Mutating a minibinder against a Roadblock/LAMTOR2 domain protein

The target is a Roadblock/LAMTOR2 domain-containing protein from Oceanospirillaceae.

Target sequence: MNKRWTQVLNQSRGNQSMQYANSRYANAEMIAATLKRMVKSANGTIMSAAAMTTDGFIIGSALRDETNQDTFAAMNASLLVLAQRTSEEVAIGELKQVMVQGSEGVMHLTHIGSDAVLAVATDPSANMGRILLETRSISVRIQEYLNAGQNDPKTEEVSPNNSGPAASGQN

Starting binder: DDDDATIYIRIRIRRDPDGDPSLSIRVIVRDGDKEYSFAIRVDEDGEIERLESNLPIRPELADEAKKVAKRILESFQ

Co-folded model of the target and the binder:
């Protein structure tokens, strides 16, 4: 309630809402279309999906009309925070996936880069291994749209050694 | 033995025939063959009725789980 007004005021203080949408999520239509295709092609196994910021703003979605998007995003952002703190508590590696089992289905949460979250709701009977692979694939694709839409200069090309992040010789 | 860990969060809302709804959250972390878990059940007011864990958990983690449970309960009421 009051927190949503505070978020709106903070954003309008920093930039115009129209310019904010264009400059941050220029490929939002592509992201929404990608999610809608995934839901449609799943033949009922995937019920809905959304990409959102870690602050709880929807970037693109394939949600049912009855879904309150703001509540959906806030709830999933809170669940991801709980998962992050649990990961810190037990000192495990990077958090790869969060699976939230509810009464009507399973919500799968994964990071899209450092700044966004993919949430995918599936039927309880869905094959969890396939969903994990699909959410990871879609997360990578959405990350590519987010990066392309930011007009990011290639400042990362000048990093020393140009070392790849996955050049790890981990056993 | 993968380098990444998966966290499973199970949320169950129970409606007893003669009672108010209650909510259970179970958080499970699997890292190879190791598993850590804790579970919280809250009443309709969001107060903790039950806390189970196979490890001592810090109060900050229990408080975070309670906050999540309250938010979920509010969305159903």
């Amino acid at each position: 309630m009051n927190k949503r007004w505070t978020q709106v005021l903070n954003q309008s203080r920093g930039n115009q809402s129209m310019q904010y949408a264009n400059s941050r999520y220029a490929n939002a239509e592509m992201i929404a279309a990608t999610l809608k295709r995934m839901v449609k092609s799943a033949n009922g196994t995937i019920m809905s999906a959304a990409a959102m910021t870690t602050d709880g703003f929807i970037i693109g979605s394939a949600l049912r009309d009855e879904t309150n998007q703001d509540t959906f995003a806030a709830m999933n952002a809170s669940l991801l925070v709980l998962a992050q703190r649990t990961s810190e508590e037990v000192a495990i590696g990077e958090l790869k996936q969060v699976m939230v089992q509810g009464s009507e289905g399973v919500m799968h949460l994964t990071h899209i880069g450092s700044d966004a979250v993919l949430a995918v709701a599936t039927d309880p009977s869905a094959n969890m291994g396939r969903i994990l692979l699909e959410t990871r694939s879609i997360s990578v694709r959405i990350q590519e749209y987010l990066n392309a839409g930011q007009n990011d200069p290639k400042t990362e090309e000048v990093s020393p050694n140009n070392s790849g992040p996955a050049a790890s010789g981990q056993n | 033995d993968d380098d990444d860990a998966t966290i499973y969060i199970r949320i169950r809302i129970r409606r007893d025939p003669d009672g108010d709804p209650s909510l259970s959250i179970r958080v499970i972390v699997r890292d190879g063959d190791k598993e850590y878990s804790f579970a919280i059940r809250v009443d309709e007011d969001g107060e903790i009725e039950r806390l189970e864990s196979n490890l001592p958990i810090r109060p900050e983690l229990a408080d975070e789980a309670k906050k999540v449970a309250k938010r979920i309960l509010e969305s159903f009421q």

Every structure and every verdict on binding here comes from computation, and none from experiment.

Round 1 puts methionine in place of Arg71, in the binder's helix, and is predicted to be neutral. The arginine only grazes the target's Ala74, Met75 and Ser78, while methionine settles against Met75. That nonpolar contact apparently adds little, so the starting binder remains the working design.

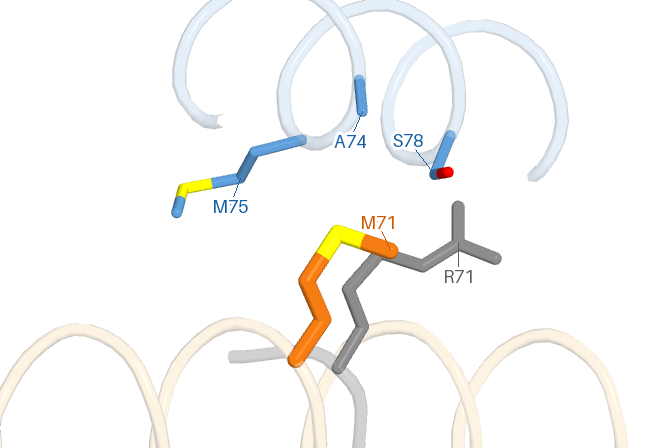
Methionine (orange) in place of the binder's Arg71 (gray), with the target's Ala74, Met75 and Ser78 in blue. In every panel, a dashed line is a polar contact in that particular model; the description keeps to bonds found in a majority of the models.

Round 2 tries arginine in place of Ile9, on the binder's first strand, and predicted affinity falls sharply. Isoleucine packs against the target's Val98 and Val100 while its backbone hydrogen-bonds to Met99 and Gln101, pairing the two proteins' strands. With arginine the model finds no reliable binding arrangement, probably because a long, charged side chain cannot fit among these hydrophobic residues.

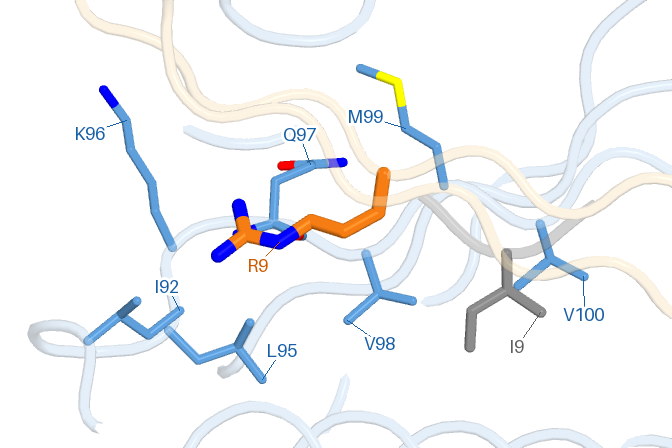
Arginine in place of Ile9, laid onto the earlier design's pose, beside target residues including Val98, Met99 and Val100.

Round 3, with serine in place of Ala65 in the binder's helix, gives a predicted loss. Alanine rests on the target's Leu82, which serine hardly reaches. A hydroxyl is likely a poor neighbor for leucine, and a new salt bridge from the binder's Asp4 to the target's Lys96 does not compensate.

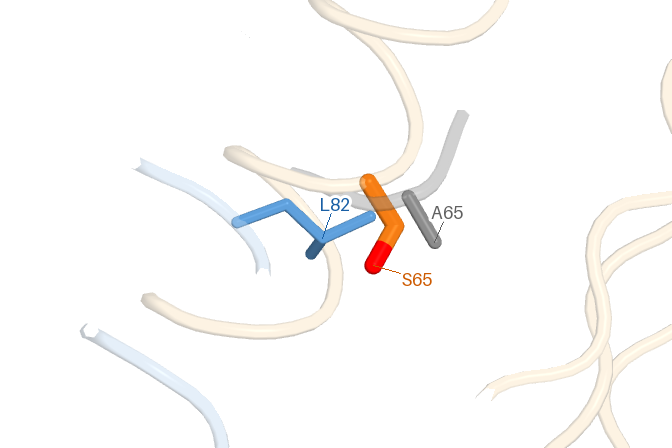
Serine in place of Ala65, next to the target's Leu82.

In round 4, lysine in place of Glu64 makes the binder less likely to bind, by the model. This helix glutamate lies against the target's Val81, Leu82 and Arg85 and forms a salt bridge with the arginine. The mutant's placement is uncertain, but reversing the charge plausibly turns attraction into repulsion.

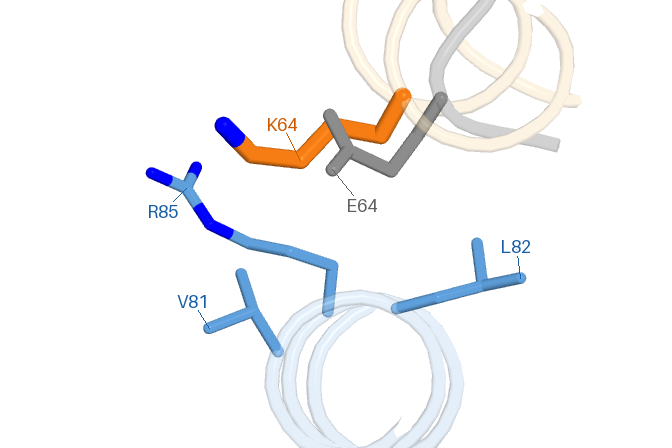
Lysine in place of Glu64, near the target's Val81, Leu82 and Arg85.

Round 5 places serine in the binder's helix in place of Leu61, for a large predicted loss. Leucine covers the target's Arg85, Thr86 and Glu89, whose side chains offer nonpolar carbon despite their polar groups. Serine is presumably too small to do this, and the model can no longer position the binder confidently.

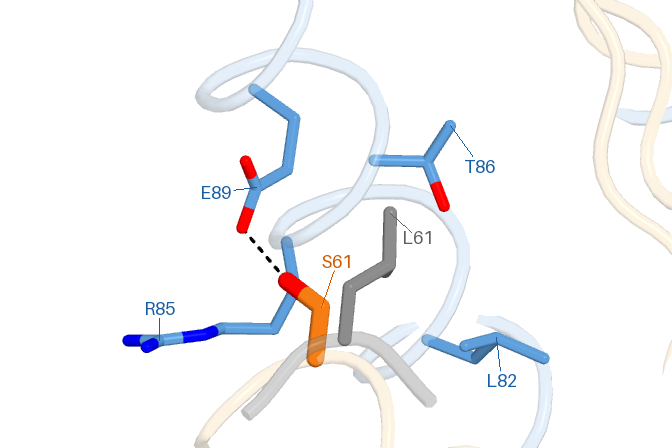
Serine in place of Leu61, with the target's Leu82, Arg85, Thr86 and Glu89.

Round 6 has threonine in place of Val27, on the binder's second strand, and predicted affinity decreases. Valine contacts the target's Leu82 and Thr86, but threonine keeps only Thr86. The two side chains have nearly the same shape, so the cost probably comes from trading a methyl for a hydroxyl beside Leu82.

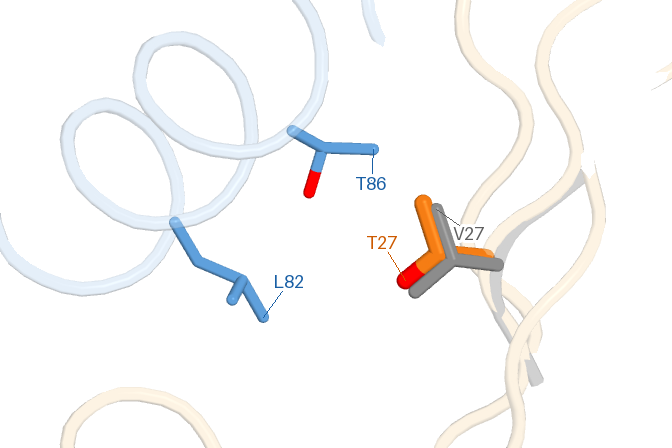
Threonine in place of Val27, facing the target's Leu82 and Thr86.

Round 7, tyrosine in place of Arg58 in a binder loop, is predicted to be deleterious. Arginine engages the target's Glu89 through packing, a salt bridge and a backbone hydrogen bond. Tyrosine retains just the packing, which suggests that the polar interactions matter here.

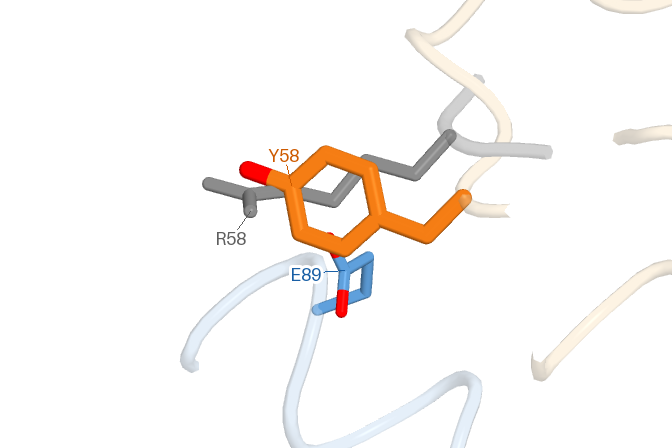
Tyrosine in place of Arg58, beside the target's Glu89.

Round 8 tests arginine in place of Glu64, and predicted affinity falls. As with lysine, no dependable model of the complex emerges. Both mutations remove the salt bridge and bring a positive charge toward the target's Arg85, which strengthens the electrostatic explanation.

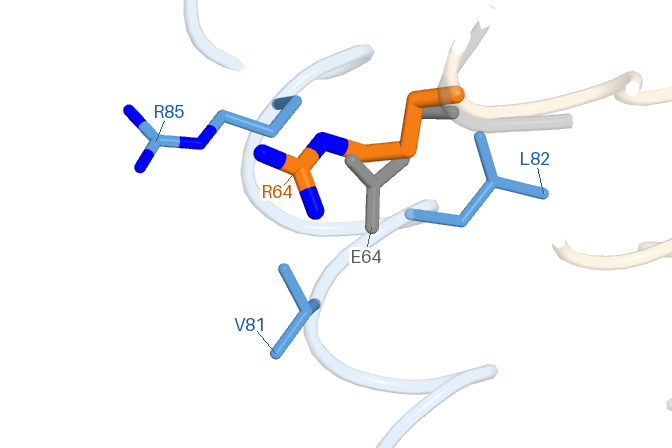
Arginine in place of Glu64, near the target's Val81, Leu82 and Arg85.

In round 9, lysine in place of Arg10 on the binder's first strand leaves predicted affinity about the same. Arginine packs against and hydrogen-bonds to the target's Gln101, whereas lysine merely brushes it, so that bond seems dispensable. The working design is still the starting binder.

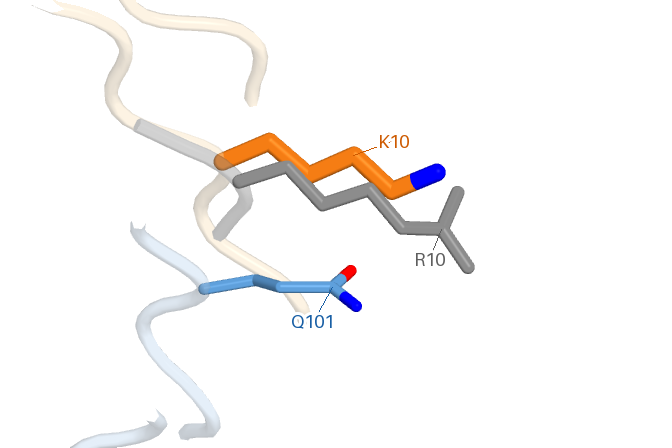
Lysine in place of Arg10, next to the target's Gln101.

Round 10 puts tyrosine in place of Phe76, near the end of the binder's helix, and predicted affinity rises. Neither ring makes lasting contact with the target. Elsewhere, the binder's Arg71 now packs against the target's Ala74 and Met75, and the binder's Ala5 leaves the target's Ile92. The helix may sit slightly differently, but the contacts give no direct explanation. Tyr76 joins the working design.

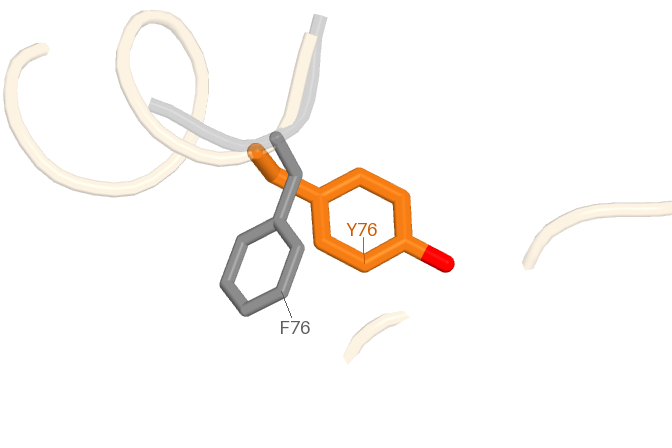
Tyrosine in place of Phe76, with no target residue close enough to draw.

Round 11 repeats methionine in place of Arg71, now alongside Tyr76, and is predicted to be neutral. Here arginine packs against the target's Ala74 and Met75 and hydrogen-bonds to Ser78. Methionine lies against all of these without the hydrogen bond, so either long side chain seems to serve. Arg71 stays.

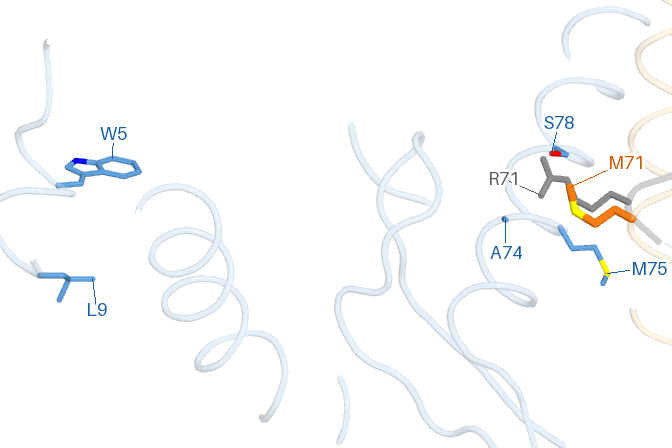
Methionine in place of Arg71, with the target's Trp5, Leu9, Ala74, Met75 and Ser78.

With alanine in place of Leu61 in round 12, predicted affinity decreases steeply. Leucine's coverage of the target's Arg85, Thr86 and Glu89 shrinks to a faint touch on Glu89. New contacts from the binder's Asp4 and Ala5 to the target's Lys96 and Ile92 do not rescue it. Since alanine and serine both fare badly, lost bulk is the likely cause.

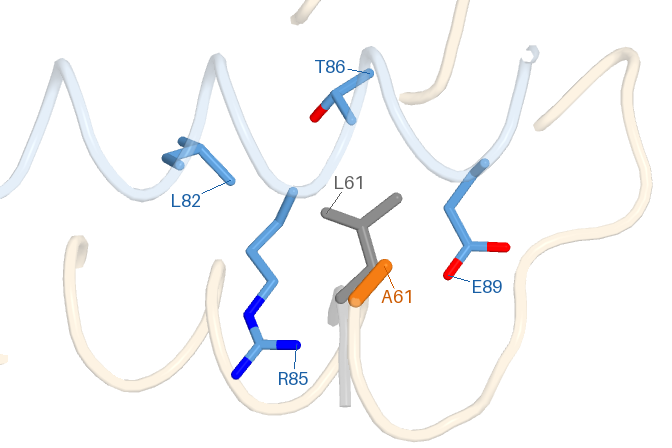
Alanine in place of Leu61, with the target's Leu82, Arg85, Thr86 and Glu89.

Round 13 brings alanine in place of Arg10, and a predicted loss. The hydrogen bond to the target's Gln101 disappears, as does packing between the binder's Arg71 and the target's Met75. Lysine was tolerated without that bond, so length or positive charge may be what counts. Alanine also favors strand structure less.

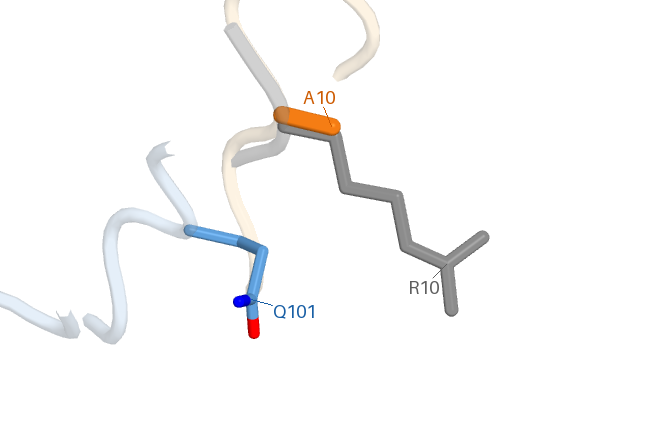
Alanine in place of Arg10, next to the target's Gln101.

Round 14, glutamate in place of Ile57 in a binder loop, is predicted to be deleterious. Isoleucine only skims the target's Glu89, and glutamate has no stable target contact. The binder's Arg58 loses its backbone hydrogen bond to Glu89 and its Leu61 stops packing there, although its Leu55 picks up the target's Val90. Ile57 may therefore help by holding its neighbors in position.

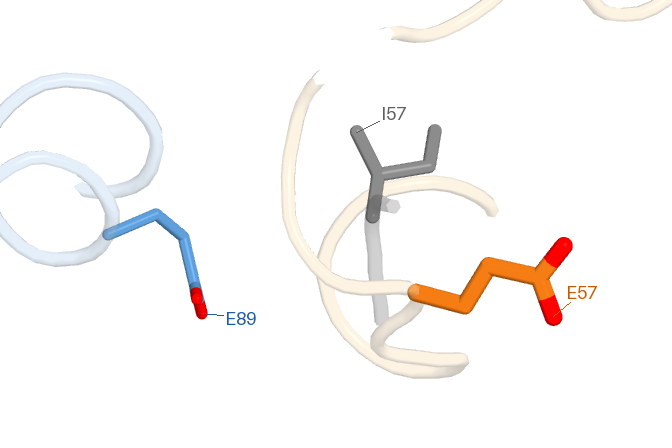
Glutamate in place of Ile57, near the target's Glu89.

Round 15 uses valine in place of Ile7, on the binder's first strand, and predicted affinity increases. Valine keeps the packing against the target's Ala83 and Leu95 and the backbone hydrogen bonds to Gln97 and Met99, giving up Ser87. The binder's Ala5 regains the target's Ile92, while its Arg10 loses the hydrogen bond to Gln101. Perhaps the shorter side chain lets the strand seat more comfortably. Val7 is carried forward with Tyr76.

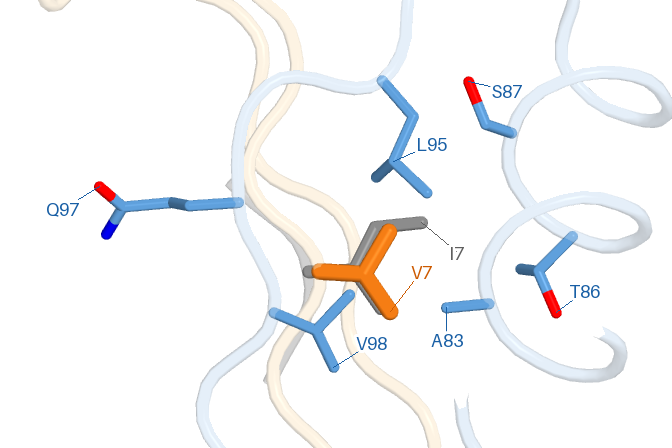
Valine in place of Ile7, among the target's Ala83, Thr86, Ser87, Leu95, Gln97 and Val98.

In round 16, tryptophan in place of Ile57 leaves the binder less likely to bind, by the model. The light touch on the target's Glu89 goes, and the binder's Arg58 again loses its backbone hydrogen bond to that residue. An acid and a bulky aromatic have the same effect, which points to loop shape more than charge.

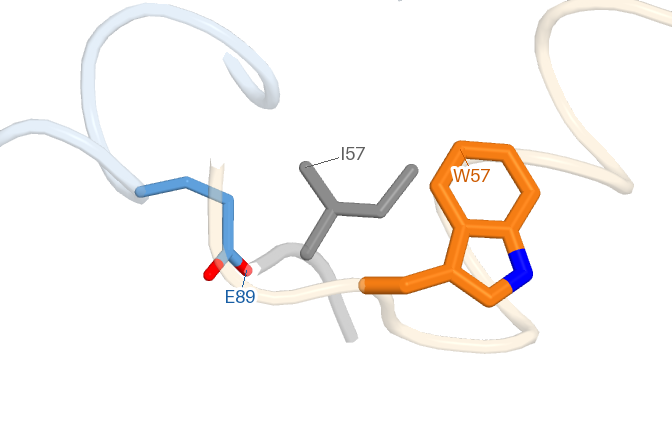
Tryptophan in place of Ile57, near the target's Glu89.

Round 17 sets asparagine in place of Ala5, just before the binder's first strand, for a predicted gain. Alanine packs against the target's Ile92 and makes a backbone hydrogen bond with Lys96. Asparagine keeps these, hydrogen-bonds to the backbone of Ile92 and Glu94, packs against Glu94 and Lys96, and extends the backbone pairing to Gln97. Its amide seems well suited to this loop's available backbone groups, outweighing the contact that the binder's Asp31 loses with Ile92. Asn5 is kept.

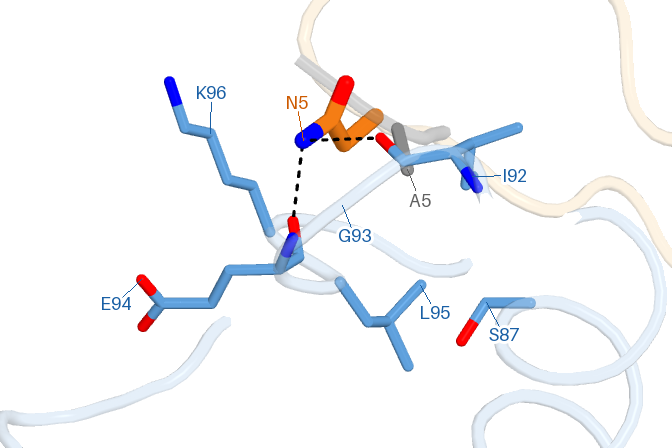
Asparagine in place of Ala5, with the target's Ser87 and its loop from Ile92 to Lys96.

The best design overall combines Asn5, Val7 and Tyr76. Its interface is modelled with confidence, and its predicted affinity is far above that of the starting binder.

Final binder: DDDDNTVYIRIRIRRDPDGDPSLSIRVIVRDGDKEYSFAIRVDEDGEIERLESNLPIRPELADEAKKVAKRILESYQ

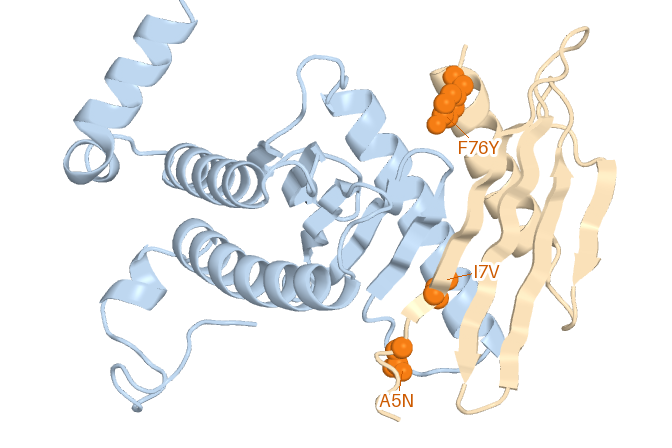
The final complex, with the target pale blue, the binder pale orange and the mutated side chains as orange spheres.

Against this target, the predictions favor a binder strand that pairs with the target's Gln97 to Gln101. Along it, they favor valine over isoleucine at binder position 7, a hydrophobic side chain at 9, and a long basic one at 10. Just before it, asparagine at 5 is preferred for reaching the target loop's backbone.

On the target's helix, they favor nonpolar binder residues at 27 and 65 against Leu82, the bulk of leucine at 61 over Arg85, Thr86 and Glu89, and arginine at 58 facing Glu89, supported by isoleucine at 57. Glutamate is preferred at 64, although its salt bridge to Arg85 is absent from the final model. Position 71 accepts arginine or methionine, and tyrosine is favored at 76 for unclear reasons.

The largest predicted losses come from putting arginine at 9 or shrinking 61. The predictions also argue against hydroxyls beside the target's Leu82, positive charge opposite its Arg85, and mutations that loosen the binder loop's hold on Glu89.